# Side-chain requirements for a nanobody against the DVL-3 DIX domain

The site considered here, on the DIX domain of human Dishevelled homolog DVL-3, posed a problem of mixed chemistry. Nonpolar proline, leucine and valine side chains lay beside charged and amide groups, so a binder had to cover the former without leaving the latter deprived of water or hydrogen-bond partners.

Target sequence: MGETKIIYHLDGQETPYLVKLPLPAERVTLADFKGVLQRPSYKFFFKSMDDDFGVVKEEISDDNAKLPCFNGRVVSWLVSAE

Starting nanobody (VHH) sequence: QVQLVESGGGLVQPGGSLRLSCAASGFIFKYNAMTWVRQAPGKGPEWIAVIFPSGGTWRTDSTKGRFTISRDNAKNTLYLQMTSLKPEDTALYYCAKFTPESLRGGFPYRGPGTQVTVSS

Folding the sequences together gives this model.
């Protein structure tokens, strides 16, 4: 049974938090991440690959979406909604 | 306010089966990972299983194959199907809302538990 490391920055903080979910990386969805953190007023951005710009911060809002993962890690930025 | 109420425990013979239920209210159940924990007398809490909103699960190796966690989001209910019960399974079983504290052994949002006693 695999685990997924999620590294997330809260509100632009330089030092991120690390959380390890007991789920394989290919199965982890936005809903799963939200279900642990309980941050309902936040927007969730993820390190992702854009065909034109390369590495970007991509907002994911579909609860069923699988999270982009690089070298076994998900990198995220949580931004409180205005 | 988070409320969790367990049921389905009782006295059962070795080799028997029980299905525990946990009724949840005061939060949006389907958005939350949920877990079962047990505590035997004189022992620390033991994390048994977790189920995530996606339906993904983890369960402890010591109960693998005998205990199955599941949920019914329409009924706001968490379940633990227990089979092939052993005297060593005797404990207070409680459900909890999974939180970051749970990764460090904390369960601040939990029910009062239901007693499972496996004895001849």
């Amino acid at each position: 049974m695999g685990e997924t490391k999620i590294i997330y920055h809260l509100d632009g903080q330089e030092t991120p938090y690390l959380v390890k979910l007991p789920l394989p990386a290919e199965r982890v969805t936005l809903a799963d991440f939200k279900g642990v953190l309980q941050r309902p007023s936040y927007k969730f951005f993820f390190k992702s690959m854009d065909d034109d710009f390369g590495v970007v911060k991509e907002e994911i809002s579909d609860d069923n979406a699988k999270l982009p993962c690089f070298n076994g890690r998900v990198v995220s930025w949580l931004v409180s909604a205005e | 306010q988070v409320q969790l109420v367990e049921s389905g425990g009782g006295l059962v013979q070795p080799g028997g089966s029980l299905r525990l239920s946990c009724a949840a209210s005061g939060f949006i159940f389907k958005y939350n990972a949920m877990t079962w924990v047990r505590q035997a007398p004189g022992k620390g809490p033991e994390w048994i299983a977790v189920i995530f909103p996606s339906g993904g699960t983890w369960r402890t190796d010591s109960t693998k194959g005998r205990f199955t966690i599941s949920r019914d989001n329409a009924k706001n209910t968490l379940y633990l199907q227990m089979t092939s019960l052993k005297p060593e399974d005797t404990a207070l079983y409680y459900c909890a809302k999974f939180t970051p504290e749970s990764l460090r052994g904390g369960f601040p949002y939990r029910g009062p538990g239901t007693q499972v006693t496996v004895s001849s």

Residues were numbered sequentially along each chain, without an antibody numbering scheme. All structures and outcomes were computational predictions, and none was measured experimentally. Each variant carried one change to the best design so far, termed the reference, and was compared with it.

## 1. F52I

Binder Phe52, in CDR2, rested against target Pro22, Leu23, Asp32 and Val36. For binding to the target, F52I was predicted to be harmful. The variant could not be placed reliably, but branched isoleucine probably could not cover the surface spanned by the flat phenyl ring.

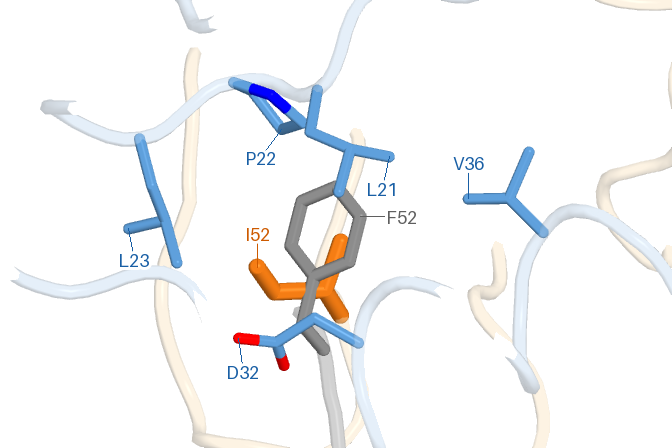
F52I is shown with the old side chain in gray, the new in orange, and target Leu21, Pro22, Leu23, Asp32 and Val36 in blue. These views use one predicted model apiece and draw its polar contacts as dashes; the discussion ignores those that don't recur across predictions.

## 2. W58Y

Binder Trp58, in CDR2, lay against target Pro22. Given W58Y, binding was expected to be essentially unaltered. Tyrosine kept the proline contact, suggesting that a smaller aromatic face sufficed. Elsewhere, binder Ala33 gained a backbone-to-backbone hydrogen bond with target Gly35, while binder Asn32 lost its bond to target Gln38.

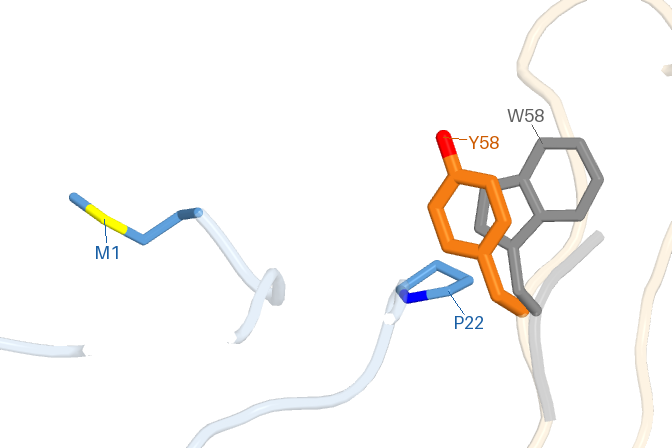
W58Y is shown beside target Met1 and Pro22.

## 3. F52N

A small polar amide replaced binder Phe52 and its ring's contacts with target Pro22, Leu23, Asp32 and Val36. Predicted target engagement was reduced relative to the reference. No dependable binding geometry emerged, and asparagine was presumably too short and polar for this largely nonpolar patch.

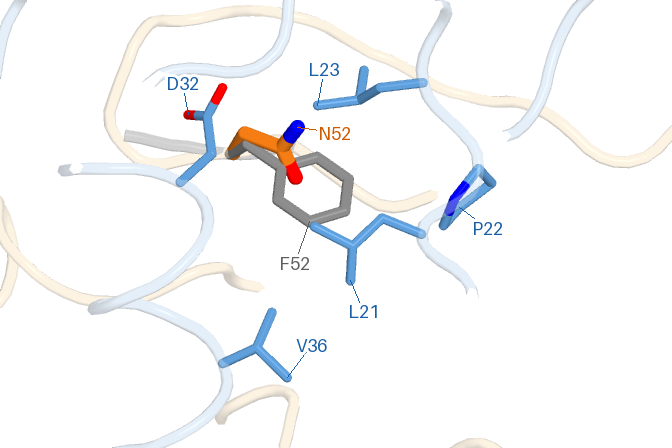
F52N is overlaid on the reference pose, with target Leu21, Pro22, Leu23, Asp32 and Val36.

## 4. V50R

Binder Val50, in CDR2, only grazed target Pro22. In the model, V50R greatly weakened the interface. The nanobody's placement became uncertain, possibly because a long, charged arginine could not be accommodated so close to the nonpolar contacts around that proline.

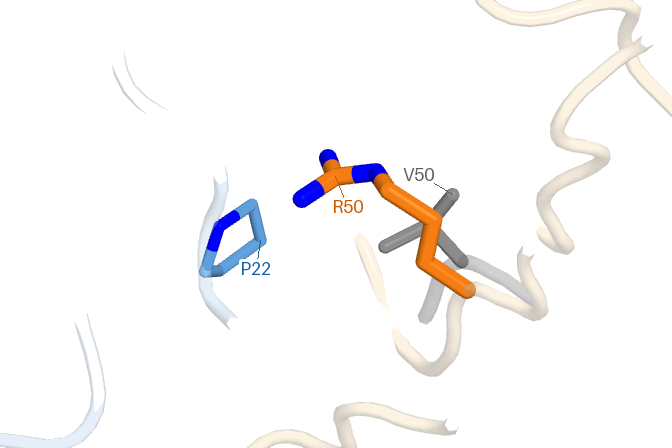
V50R is shown beside target Pro22.

## 5. T99V

Binder Thr99, in CDR3, made marginal contact with target Val36. Applied to the reference, T99V was computed to be binding-neutral. Valine packed against target Gln38 and binder Trp58 reached target Met1, but binder Asn32 lost its hydrogen bond to target Gln38. These gains and losses may have cancelled.

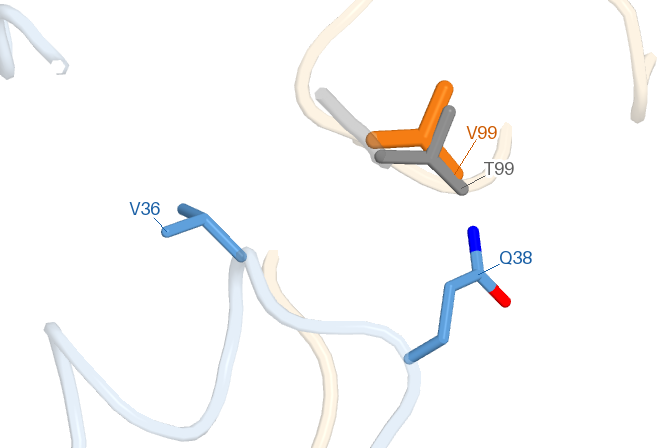
T99V is shown with target Val36 and Gln38.

## 6. P53M

Binder Pro53, in CDR2, sat against Ala31 in a target helix. P53M was predicted to be detrimental to binding. No trustworthy complex was obtained. The longer, flexible methionine may have sacrificed both the compact fit of proline and its restraint on the loop backbone.

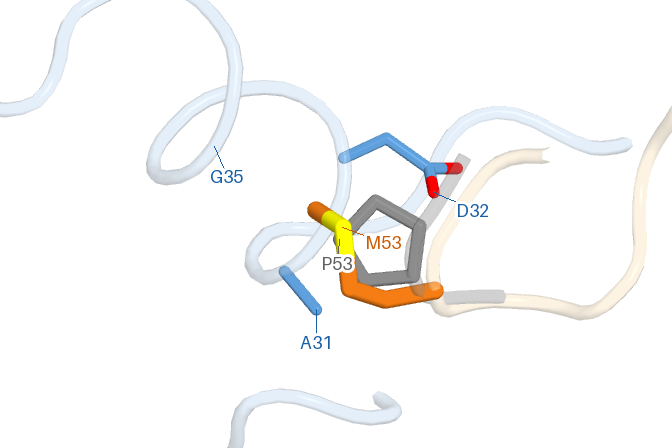
P53M is shown with target Ala31, Asp32 and Gly35.

## 7. T57V

Binder Thr57, in CDR2, lightly brushed target Met1, Pro22 and Leu23. With T57V, expected binding stayed about the same. Valine only skimmed target Leu23 and Arg27, so exchanging a hydroxyl for a methyl group probably mattered little at this peripheral position.

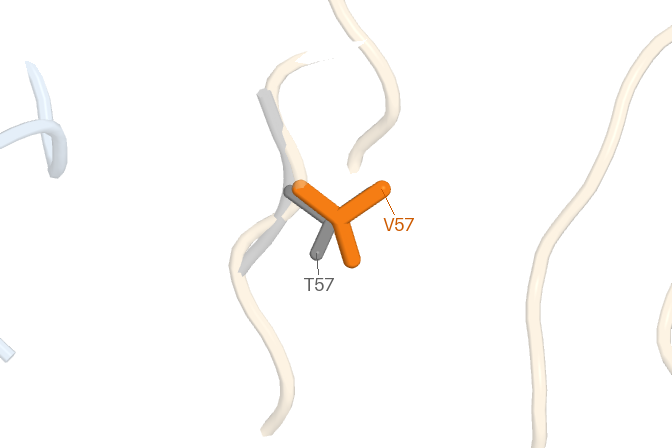
T57V is shown with no target residue near enough to be drawn.

## 8. F98N

Asparagine replaced binder Phe98, a CDR3 residue that leaned on target Val36. Modelled engagement was comparable to the reference. Asparagine scarcely reached target Gly35 and Val36, binder Phe52 lost its packing against target Val36, and binder Asn32 lost its bond to target Gln38. A new backbone hydrogen bond between binder Ala33 and target Gly35 may have compensated.

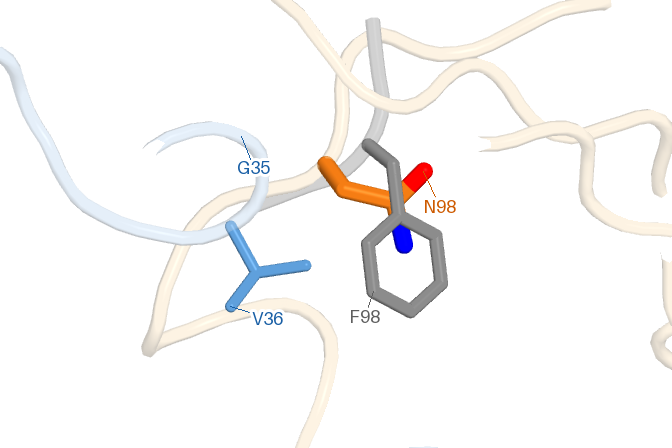
F98N is shown with target Gly35 and Val36.

## 9. F52H

Histidine took the place of binder Phe52, which contacted target Pro22, Leu23, Asp32 and Val36. The model indicated that F52H severely weakened the interface. New contacts could not be assigned reliably. Since imidazole is aromatic but smaller and more polar than phenyl, aromaticity alone appeared insufficient here.

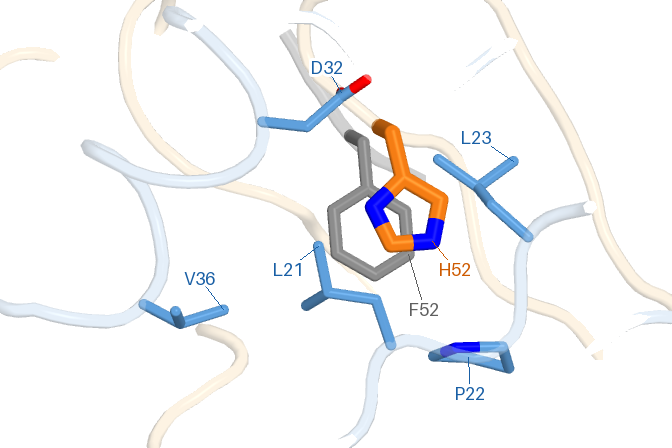
F52H is shown among target Leu21, Pro22, Leu23, Asp32 and Val36.

## 10. S54Y

Binder Ser54, in CDR2, held target Asp32 through backbone and side-chain hydrogen bonds. Applied to the reference, S54Y strongly disfavored predicted binding, leaving no well-defined pose. Serine's hydroxyl lies close enough to the backbone for both to engage one carboxylate, an arrangement that bulky tyrosine probably could not reproduce.

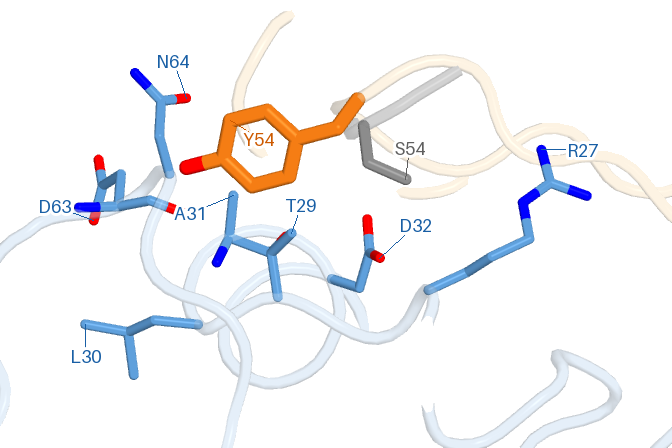
S54Y is overlaid on the reference pose, with target residues including Arg27, Thr29, Ala31 and Asp32.

## 11. W58E

Glutamate replaced binder Trp58, whose indole covered target Pro22. For binding, W58E was computed to be harmful. The variant's orientation was unresolved. Proline rings pack favorably against aromatic faces, and a flexible, charged side chain likely offered no equivalent surface.

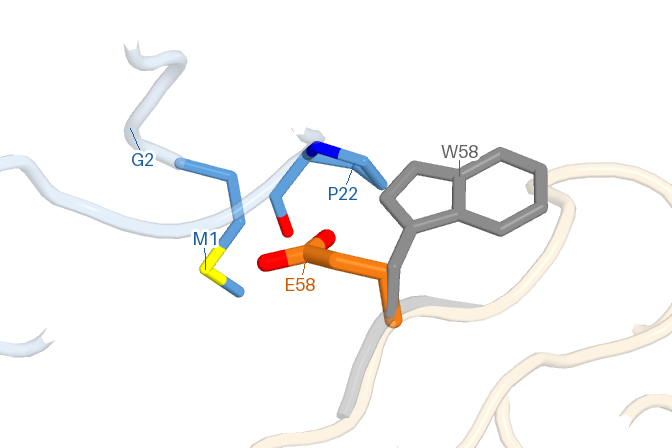
W58E is shown with target Met1, Gly2 and Pro22.

## 12. T57E

Binder Thr57 had only glancing contact with target Met1, Pro22 and Leu23. Given T57E, the model anticipated largely unchanged binding. Glutamate remained at the fringe of target Pro22 and Leu23, where its charge could presumably stay solvated.

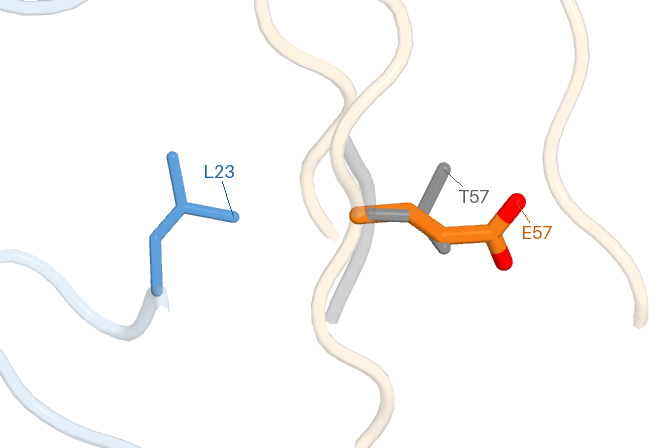
T57E is shown beside target Leu23.

## 13. Y31T

Threonine replaced binder Tyr31, a CDR1 residue that hardly reached target Ala31 and Gly35. Predicted engagement was greatly improved, and this variant succeeded the starting design as the reference.

Binder Thr31 formed a backbone hydrogen bond to target Gln38. In addition, the backbones of binder Ala33 and target Gly35 bonded, and binder Phe98 packed against target Pro22. Removing the bulky ring may have let CDR1 settle against the target. The same backbone pairing had appeared with W58Y and F98N, but here binder Asn32 also kept its bond to target Gln38.

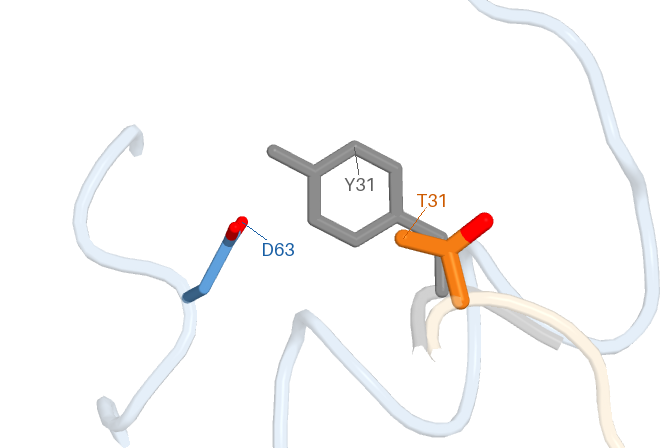
Y31T is shown with target Asp63.

## 14. G56S

Binder Gly56, in CDR2, lay just within reach of target Leu23 and Arg27. In the model, G56S strengthened the interface, and it was carried forward with Y31T in the new reference. Serine packed against target Leu23, suggesting that a small side chain filled space that glycine had left empty.

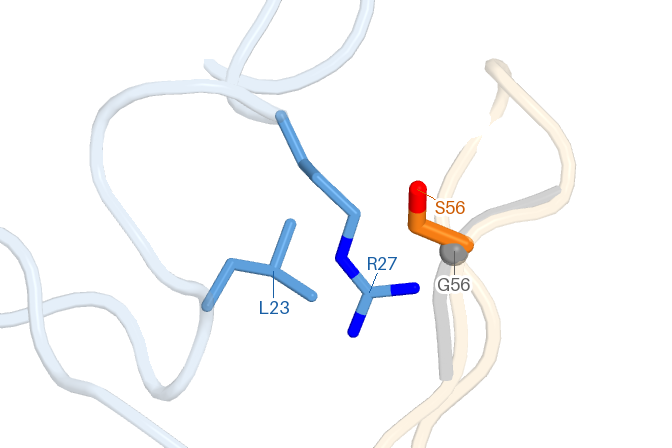
G56S is shown with target Leu23 and Arg27.

## 15. P53D

In the updated reference, binder Pro53 fitted against target Ala31, Asp32 and Gly35. P53D was predicted to disfavor binding strongly. No credible pose resulted. Besides removing the proline ring, the change may have brought a negative charge unfavorably close to target Asp32.

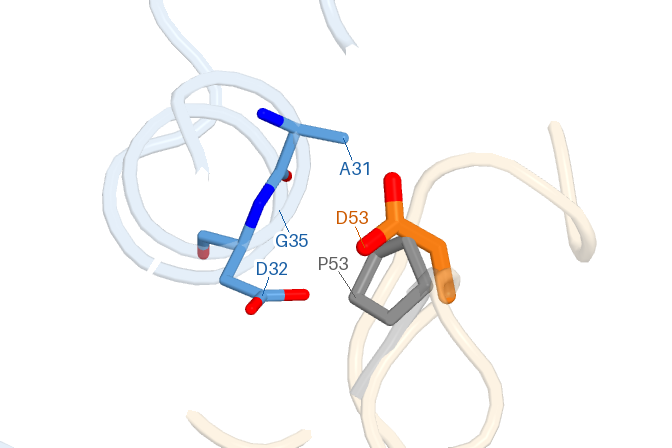
P53D is overlaid on the reference pose, with target Ala31, Asp32 and Gly35.

## 16. W58Y

Binder Trp58 still rested on target Pro22 in the reference carrying Y31T and G56S. For predicted binding, W58Y was inconsequential, and it was not retained. Tyrosine packed against target Met1 and Pro22, while binder Phe98 lost its packing against target Val36. Either aromatic residue again seemed adequate to cover the proline.

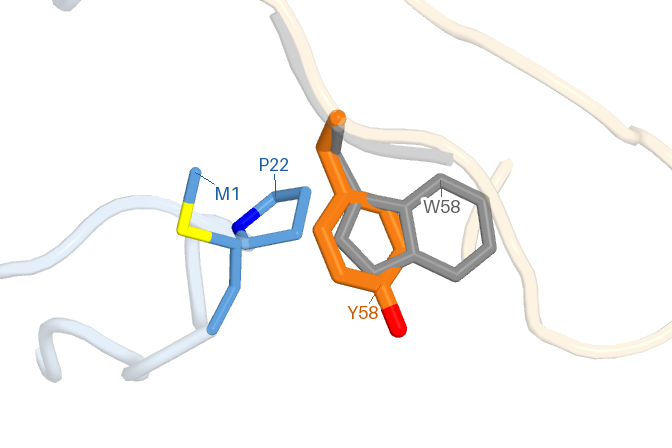
W58Y is shown with target Met1 and Pro22.

## 17. P53Y

Tyrosine replaced binder Pro53 where it met target Ala31, Asp32 and Gly35. Given P53Y, binding was expected to be greatly diminished. The complex was too uncertain to interpret, although a large ring would plausibly crowd the target helix at such close range.

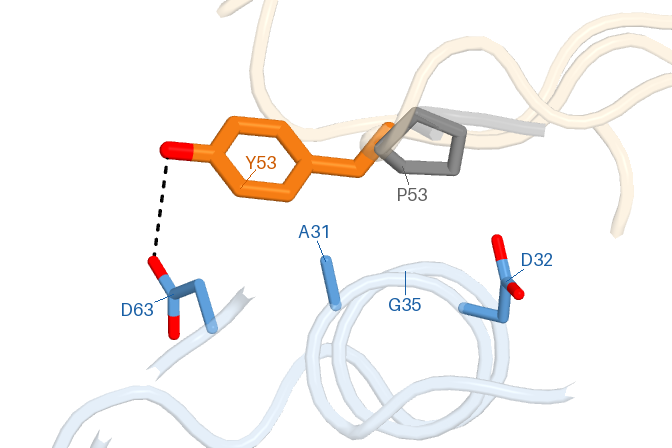
P53Y is shown with target Ala31, Asp32, Gly35 and Asp63.

## 18. P53S

Serine was substituted for binder Pro53, which adjoined target Ala31, Asp32 and Gly35. Computed engagement fell far below that of the reference, and no reliable arrangement was found. Because serine is small, excess bulk could not explain every loss at this position. Proline's rigidity or its nonpolar ring probably mattered too.

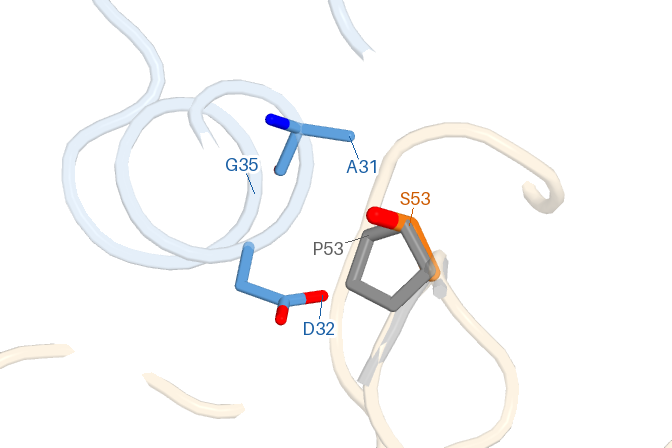
P53S is overlaid on the reference pose, with target Ala31, Asp32 and Gly35.

## 19. F52I

With Y31T and G56S present, binder Phe52 still spanned target Pro22, Leu23, Asp32 and Val36. According to the model, F52I greatly weakened the interface. The variant lacked a convincing pose, suggesting that the contacts gained elsewhere could not substitute for the phenyl ring.

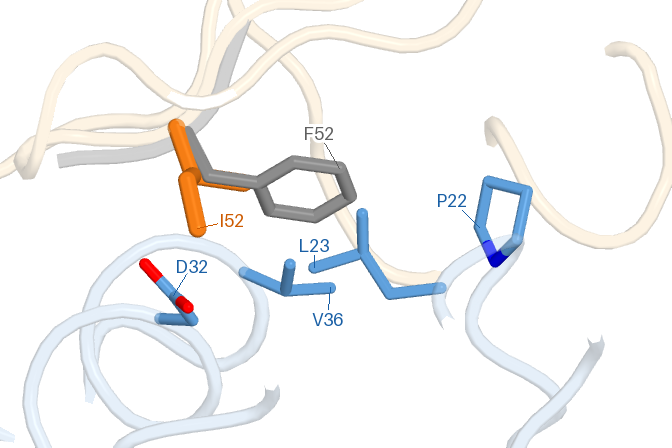
F52I is overlaid on the reference pose, with target Pro22, Leu23, Asp32 and Val36.

## The best design and the target's preferences

The best design combined Y31T and G56S. Its predicted binding was far better than that of the starting design, and its interface was modelled with moderate confidence.

Final nanobody sequence: QVQLVESGGGLVQPGGSLRLSCAASGFIFKTNAMTWVRQAPGKGPEWIAVIFPSGSTWRTDSTKGRFTISRDNAKNTLYLQMTSLKPEDTALYYCAKFTPESLRGGFPYRGPGTQVTVSS

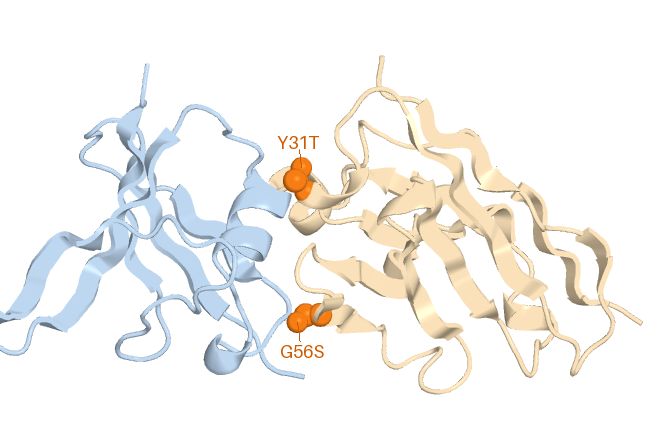
The whole final complex is shown with the target in pale blue, the binder in pale orange, and the Y31T and G56S side chains as orange spheres.

The predictions favored an interface built around CDR2. Binder Phe52 supplied a broad nonpolar ring across target Pro22, Leu23, Asp32 and Val36. Binder Pro53 provided a compact, rigid fit against the helix, and binder Ser54 hydrogen-bonded to target Asp32. An aromatic residue at binder position 58, either tryptophan or tyrosine, covered target Pro22.

Around this core, the predictions preferred serine to glycine at binder position 56, beside target Leu23. They also preferred threonine to tyrosine at binder position 31, with CDR1 hydrogen-bonding to target Gly35 and Gln38. Binder Trp47, Pro100 and Leu103 packed against target Pro22, Val36 and Lys20, respectively, but were never varied. Binder positions 57, 98 and 99 tolerated the changes tried.

On these predictions, the binder changes to avoid were smaller or more polar residues at position 52, replacement of the proline at 53, a bulky ring at 54, arginine at 50 and glutamate at 58.